Shaping a nanobody against an AMP-binding enzyme

The target, from an AMP-binding enzyme of Bradyrhizobium septentrionale: MLLRHPAIAACAIYPLPSELGEDEVAAAVQLRPGHALEAIDVVKHCEGQIAHFAIPRFVRIVTEMPLTENGKIRKVVLRDAGMTADIWDREAAGYKPRR

The starting nanobody: QVQLQESGGGLVQAGGSLRLSCAASGTVDKILVGGWYRQAPGKERELVAGIPRRGSTEYADSVKGRFTISRDNAKNTVYLQMNSLKPEDTAVYYCAVLASNIDEGGFWEFYWGQGTQVTVSS

Here is the predicted structure of the unmutated complex.
């Protein structure tokens, strides 16, 4: 699992083009039942765990992951949904990840 | 499956040099972001150097001018040239990459190396 956090049930990393057309790192995060976590807290968790350039710009907290019949995450569904209204953009929020 | 193979660590006297290599193999398509991290005993893991596929490299202040990160995209390999080594550079060095995986439809995943010890004696 890419991200280890007690509140996170599943995580998928996928490319999402910005308004400038460049692919940016996006993360879809499914929470464990009865847990709460904000998108900014996902980024803060990454600050101690992954390379600065690889920290997600876009974070989406989802209730259900799109799955195949075999239980694998269908990342193409996440990418093809595009910039949905529930995506948090850390650059738009003005948050810069700490090293 | 993607595997990272780290090499180049070891024991070196202060003022010496080492070159670390991190080769990604298996179903890797391309490395999008390469990185080297280190963790000294009793300290948190810190970014040493990062290299995107395009654009400027990034370095921790403590290694600027002494360390150089580079990559060979044809070999899916990330390197760290460490010059003018100091005892405070002693740590376990980890390679980590964000890379696309052909078997996962070309989507992005993080991979971490097992770490290689660098020890700089005074």
């Amino acid at each position: 699992m890419l991200l280890r956090h007690p509140a996170i049930a599943a995580c998928a990393i996928y490319p999402l083009p910005s308004e400038l057309g460049e692919d940016e790192v996006a993360a879809a995060v499914q929470l464990r039942p009865g847990h709460a976590l904000e998108a900014i807290d996902v980024v803060k968790h990454c600050e101690g765990q992954i390379a600065h350039f690889a920290i997600p710009r876009f974070v989406r907290i989802v209730t259900e992951m799109p799955l195949t019949e075999n239980g694998k995450i269908r990342k193409v569904v996440l990418r093809d949904a595009g910039m949905t209204a529930d995506i948090w953009d850390r650059e738009a929020a003005g948050y810069k990840p700490r090293r | 499956q993607v595997q990272l193979q780290e090499s180049g660590g070891g024991l070196v006297q202060a003022g010496g040099s080492l070159r670390l290599s991190c080769a990604a193999s298996g179903t890797v398509d391309k490395i999008l972001v390469g990185g080297w991290y280190r963790q000294a005993p009793g300290k948190e893991r810190e970014l040493v150097a990062g290299i995107p596929r395009r654009g400027s490299t990034e370095y921790a202040d403590s290694v600027k001018g002494r360390f150089t990160i580079s990559r060979d995209n044809a070999k899916n390999t990330v390197y760290l040239q460490m010059n003018s080594l100091k005892p405070e550079d002693t740590a376990v060095y980890y390679c980590a990459v964000l890379a696309s995986n052909i078997d996962e439809g070309g989507f992005w995943e993080f991979y971490w190396g097992q770490g290689t010890q660098v020890t700089v004696s005074s």

The target site comprises strand residues Ile13 to Pro15, Glu22, Asp23 and Val25, helical residues His52 to Ala54, Lys75, Val76 and Arg79, and loop residues Gln49 to Ala51 and Arg99. Numbering is sequential along each chain. All structures here are computed, so every binding effect is a prediction rather than a measurement. Each step swaps residues in the incumbent, the best binder so far.

Step 1 makes the swap Phe110Ser in CDR3. The starting nanobody has no reliable pose, so the phenylalanine's contacts are unknown. The model estimates that the swap boosts binding, and the variant becomes the incumbent. Ser110 only grazes target Ile50 and Ala54, which does not explain the gain.

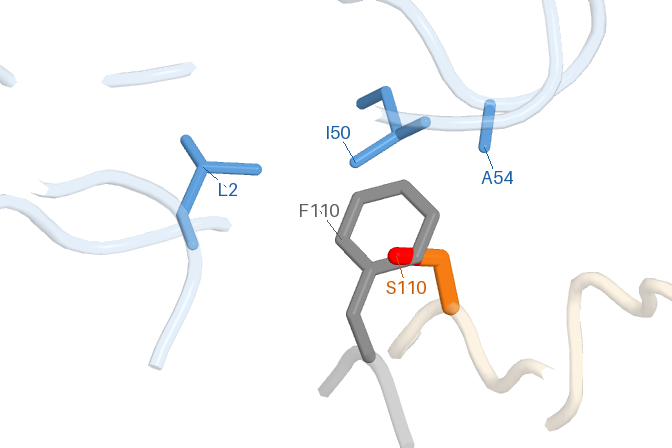
Phe110Ser beside target Ile50 and Ala54, with the old side chain gray, the new one orange and target residues blue. These views use one predicted model apiece and draw its polar contacts as dashes; the discussion ignores those that don't recur across predictions.

Step 2 combines Leu32His in CDR1 with Phe107Gly in CDR3. Leu32 has no lasting contact, while Phe107 lies against target Tyr14, Pro15, Lys75, Val76 and Arg79. By the model's reckoning, this variant is a far stronger binder, and it takes over. His32 and Gly107 touch the target only lightly, but binder Gly105 and Trp108 gain backbone-to-backbone hydrogen bonds with target Val76 and Ile13, respectively. Removing the ring may let the loop settle closer, although neither swap is tested alone.

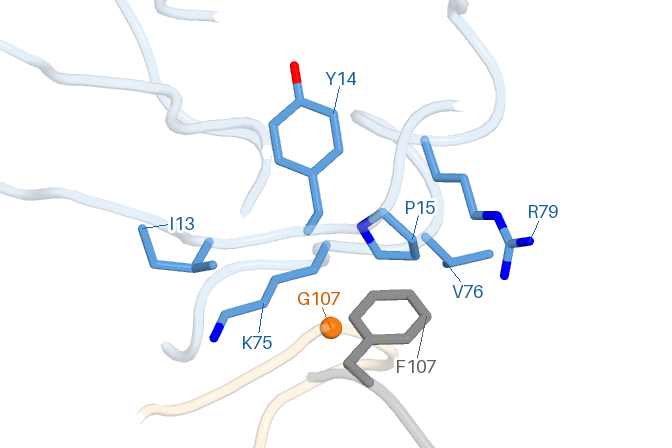
Phe107Gly among target Tyr14, Pro15, Lys75, Val76 and Arg79.

Step 3 tries Glu104Leu and Trp108Tyr in CDR3. Glu104 brushes target Ile73 and Lys75, and Trp108 covers target Pro15 and Asp23 to Val25. Should the binder carry both, its affinity is expected to fall sharply, so the incumbent stays. Leu104 finds no partner, Tyr108 keeps its backbone bonds but leaves target Asp23 and Glu24, and binder Gly105 loses its bond to target Val76. Either swap could be responsible.

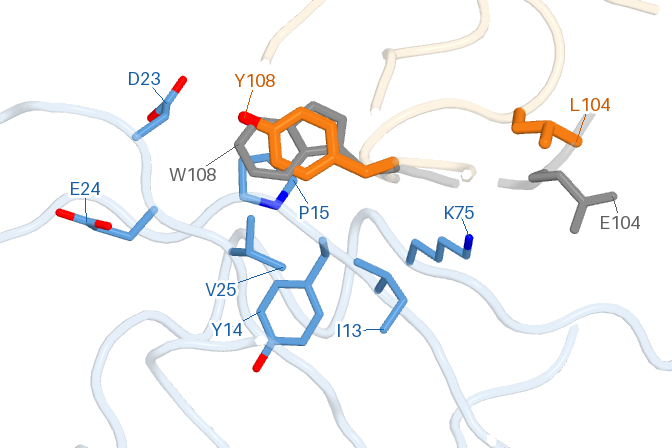
Trp108Tyr and Glu104Leu with target Ile13 to Pro15, Asp23 to Val25 and Lys75.

Step 4 introduces His32Lys and Val33Pro in CDR1, with Gly107Asp. His32 grazes target Asp23, Val33 rests on target Phe53, and Gly107 skims target Ile13 to Pro15 and Lys75. After these swaps, the binder shows a large predicted loss in affinity, and they are dropped. No dependable pose remains. Proline may distort CDR1, or aspartate may crowd the space beside CDR3.

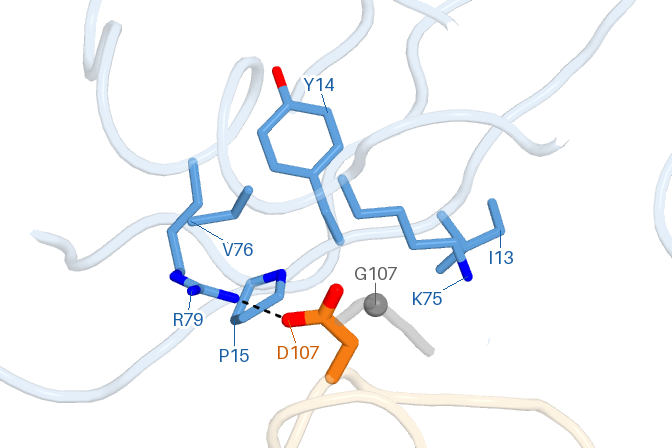
Gly107Asp with target Ile13 to Pro15 and Lys75.

Step 5 pairs Glu104Trp with Glu109Tyr in CDR3. Glu104 lightly touches target Ile73 and Lys75, and Glu109 forms a salt bridge with that lysine. With both introduced, computed affinity falls steeply, and the incumbent stands. Trp104 meets target Lys72 and Tyr109 leans on target Lys75, but the salt bridge disappears, as do hydrogen bonds to target Val76 and Gln49. The aromatic packing apparently fails to repay these losses.

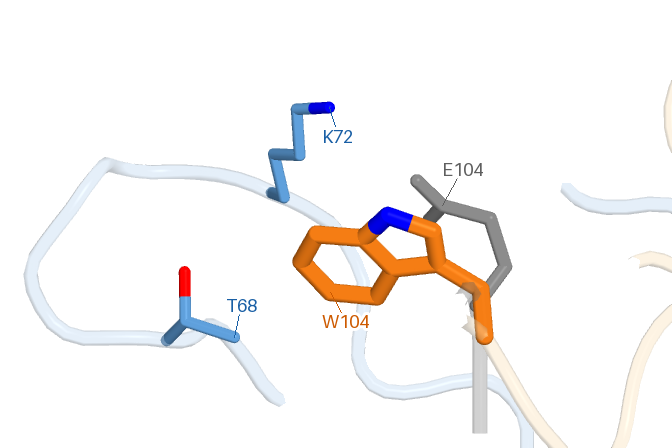
Glu104Trp near target Thr68 and Lys72, with the old binder laid onto the new pose.

Step 6 makes Glu58Tyr in CDR2 and Leu98Asn in CDR3. Glu58 has a hydrogen bond to target His52 and a salt bridge to target Arg99, while Leu98 sits against target Phe53 and Ala54. The model estimates that the pair greatly diminishes binding, and it is discarded. The variant cannot be placed reliably, plausibly because it gives up both a charge pair and hydrophobic packing.

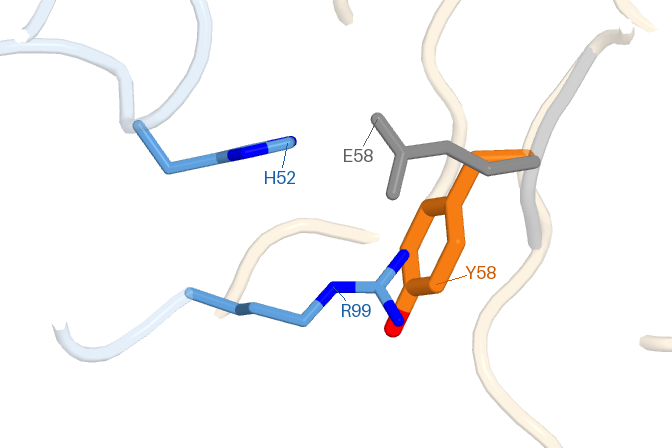
Glu58Tyr near target His52 and Arg99, with the variant laid onto the earlier pose.

Step 7 joins Arg54Gln in CDR2 to Gly105Asp and Glu109Asp in CDR3. Arg54 contacts target Glu22, Gly105 bonds to the backbone of target Lys75 and Val76, and Glu109 pairs with that lysine's charge. By the model's reckoning, this is a stronger binder, and all three swaps are kept. Asp105 retains the bond to target Val76 and now packs against it, while Gln54 and Asp109 make less contact than their predecessors. The added packing may help, but its share is unknown.

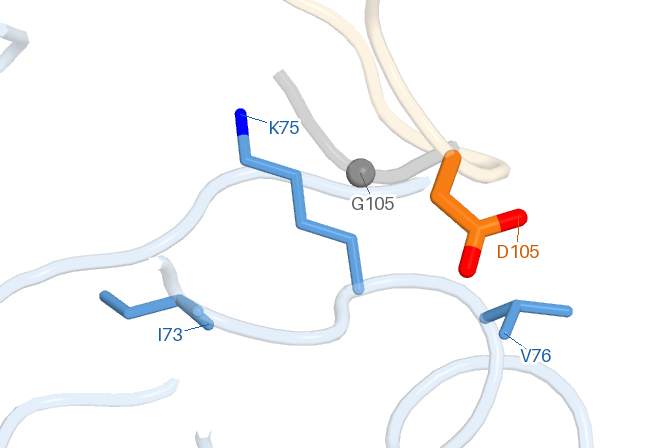
Gly105Asp beside target Ile73, Lys75 and Val76.

Step 8 spans all three CDRs with Gly35Ala, Glu58Asp, Gly106Gln and Gly107Asn. Gly35 grazes target Phe53, Glu58 holds target His52 and Arg99, and both CDR3 glycines skim the target around Pro15 and Lys75. Should the binder carry these swaps, its predicted affinity will drop greatly, so none is kept. The pose shifts: Asn107 bonds to target Arg79, and Asp58 keeps target His52 but loses the salt bridge. A shorter acid and a bulkier loop may both contribute.

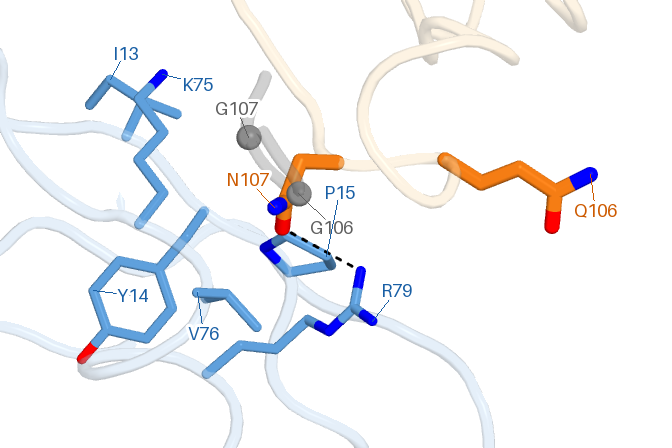
Gly107Asn and Gly106Gln near target Pro15, Lys75 and Arg79.

Step 9 tries Glu58Lys and Gly107Arg, replacing the partner of target His52 and Arg99 and the glycine beside target Ile13 to Pro15 and Lys75. After these swaps, the binder shows a large loss in modelled affinity, and the incumbent remains. No credible pose emerges. Both new positive charges would face basic target residues, so repulsion is a reasonable guess, along with crowding.

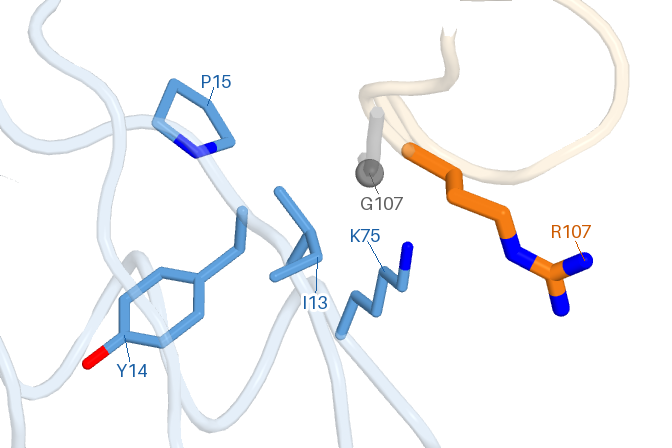
Gly107Arg with target Ile13 to Pro15 and Lys75.

Step 10 combines Pro52Asn in CDR2 with Ser110Phe. Pro52 has no consistent contact, and Ser110 grazes target Ile50 and Ala54. With the pair introduced, predicted affinity rises, giving a new incumbent. Asn52 meets target Phe53, Phe110 presses on target Ile50 and Ala54, and the binder's framework Tyr37 moves its hydrogen bond from the backbone of target His52 to Ala51. The phenylalanine removed in step 1 may suit this nonpolar patch now that CDR3 has changed, though Asn52 could also supply the gain.

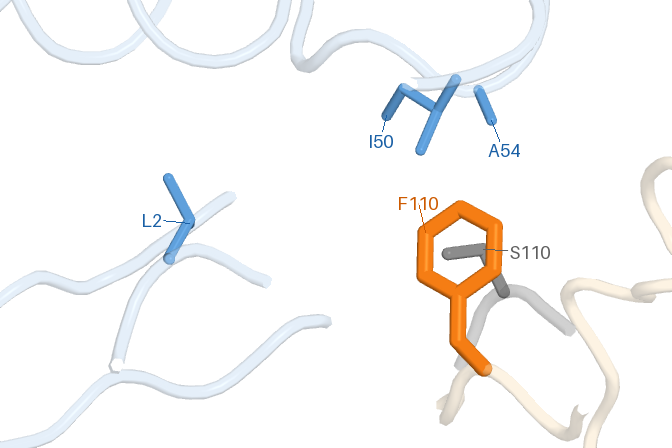
Ser110Phe beside target Ile50 and Ala54.

Step 11 adds methyl groups through Gly50Ala in CDR2 and Gly107Ala. Gly50 brushes target Ala51 and Phe53, and Gly107 skims target Ile13 to Pro15 and Lys75. The model estimates that binding is much diminished, so both glycines stay. Ala50 touches what glycine did, but Ala107 presses on target Lys75, and binder Trp108 loses its backbone bond to target Ile13. Even a methyl group may displace the loop.

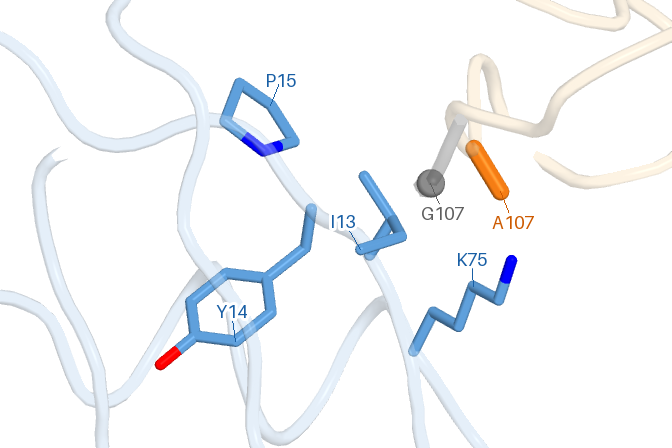
Gly107Ala with target Ile13 to Pro15 and Lys75.

Step 12 makes Asn52Ser and Tyr59Asn in CDR2, with Asp105Pro and Trp108Tyr. Asn52 touches target Phe53, Tyr59 has no regular partner, Asp105 holds target Val76, and Trp108 spans target Ile13 to Pro15 and Asp23 to Val25. By the model's reckoning, the variant is a stronger binder, and it becomes the incumbent. Ser52 stays on target Phe53, Asn59 remains free, and Tyr108 keeps its backbone bonds while covering only target Ile13 to Pro15. Pro105, lacking an amide hydrogen, packs against target Val76 without bonding. Proline may usefully stiffen the loop, but the contacts alone do not explain the gain.

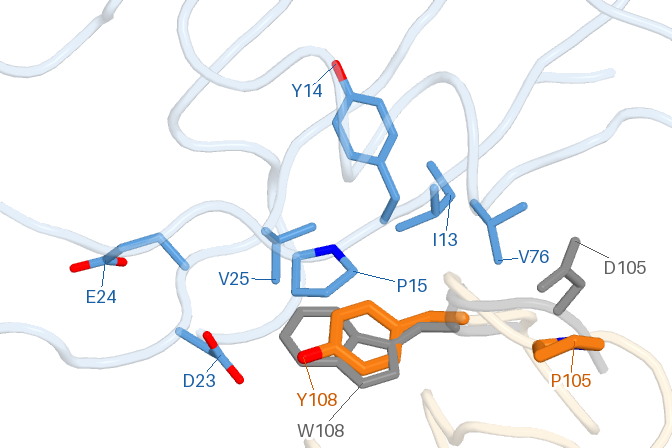
Trp108Tyr and Asp105Pro with target Ile13 to Pro15, Asp23 to Val25 and Val76.

Step 13 tests Gly107Ala alone, where glycine still skims target Ile13 to Pro15 and Lys75. Should the binder carry it, affinity is predicted to fall, so glycine is retained. Ala107 leans on target Lys75, while binder Pro105 and His32 lose their packing against target Val76 and Asp23, respectively. This isolates a cost of the methyl group, probably from crowding.

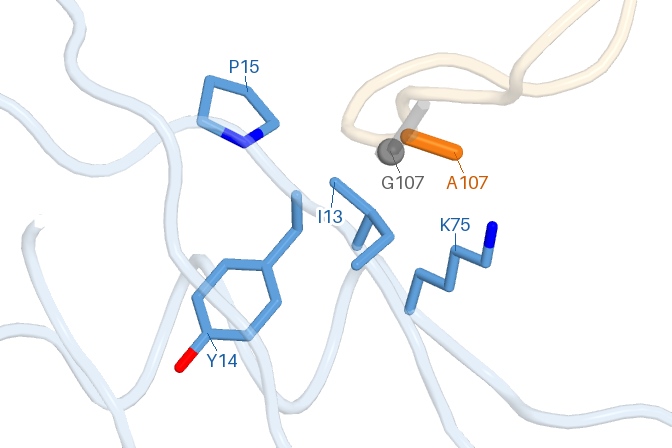
Gly107Ala beside target Ile13, Tyr14, Pro15 and Lys75.

Step 14 pairs Gly34Tyr in CDR1 with Tyr108Ile. Gly34 grazes target Ala51, and Tyr108 covers target Ile13 to Pro15 and bonds to target Ile13 and Lys75. After both swaps, the binder shows a large computed loss in affinity, and neither is kept. Tyr34 finds no stable contact. Ile108 keeps the bond to target Ile13 and reaches target Val25, but loses target Pro15 and Lys75. A flat ring may fit better here, or Tyr34 may disturb the nanobody itself.

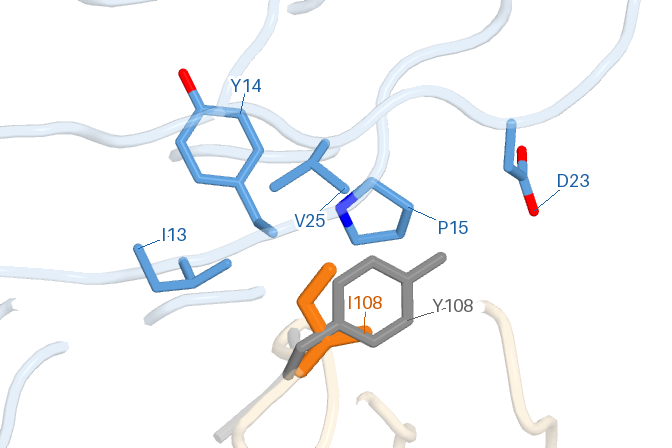
Tyr108Ile with target Ile13 to Pro15 and Val25.

Step 15 makes Ile102Asp at a CDR3 position with no persistent target contact. With it introduced, predicted affinity holds about steady, and the incumbent stays. Asp102 also lies clear of the target, which probably explains why the charge matters little.

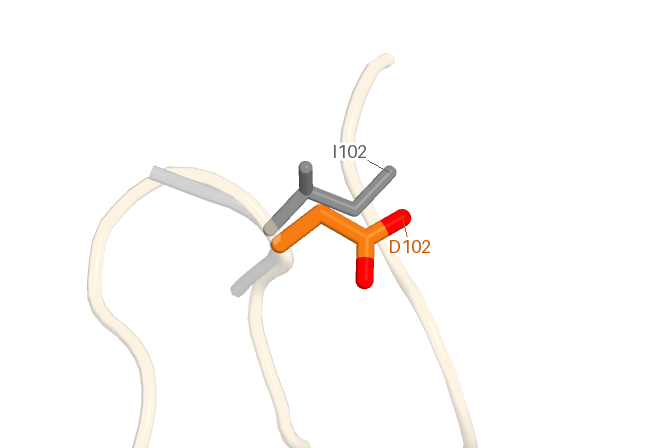
Ile102Asp, with no target residue close enough to draw.

Step 16 makes Ser56Arg in CDR2, where serine rests against target Phe53. The model estimates that binding is essentially unchanged, so serine stays. Arg56 meets the same ring, and its extra length and charge seem to find no further partner.

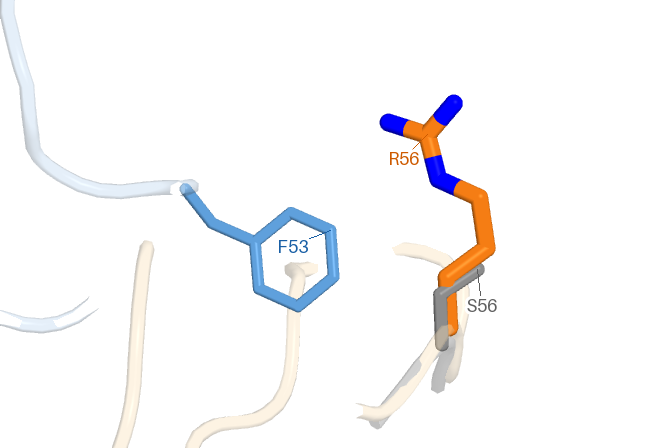
Ser56Arg beside target Phe53.

The best design overall is the incumbent from step 12, predicted to bind far better than the start and with a confidently modelled interface. It carries Leu32His, Pro52Ser, Arg54Gln, Tyr59Asn, Gly105Pro, Phe107Gly, Trp108Tyr and Glu109Asp.

Its sequence is: QVQLQESGGGLVQAGGSLRLSCAASGTVDKIHVGGWYRQAPGKERELVAGISRQGSTENADSVKGRFTISRDNAKNTVYLQMNSLKPEDTAVYYCAVLASNIDEPGGYDFYWGQGTQVTVSS

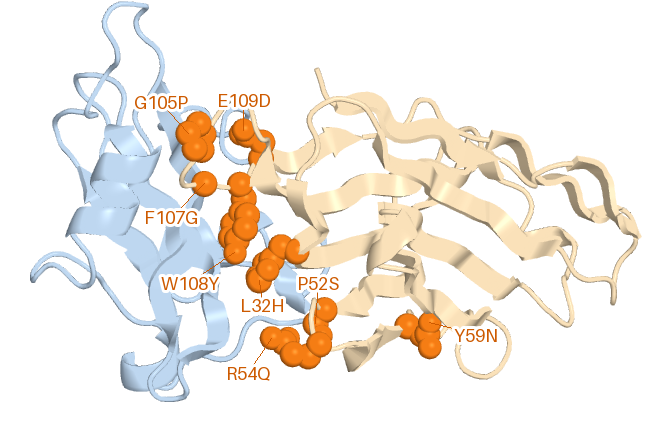
The final complex, with the target pale blue, the binder pale orange and side chains that differ from the start as orange spheres.

Against this target, the predictions favor a CDR3 that lies close to the strand at target Ile13. They prefer glycine at binder position 107, followed by an aromatic residue at 108 whose backbone pairs with that strand. In the best design, Pro105 rests on target Val76 and an acid at 109 meets target Lys75. The predictions also favor nonpolar cover for target Ile50, Phe53 and Ala54, supplied by binder Val33, Tyr37, Leu98 and Phe110, with a glutamate at 58 long enough to reach target Arg99.

Binder positions 56 and 102 tolerate the charges tried. The predictions argue against any side chain at 107 and, less certainly because those swaps come in groups, against removing the acids at 58 and 109, the leucine at 98 or the ring at 108.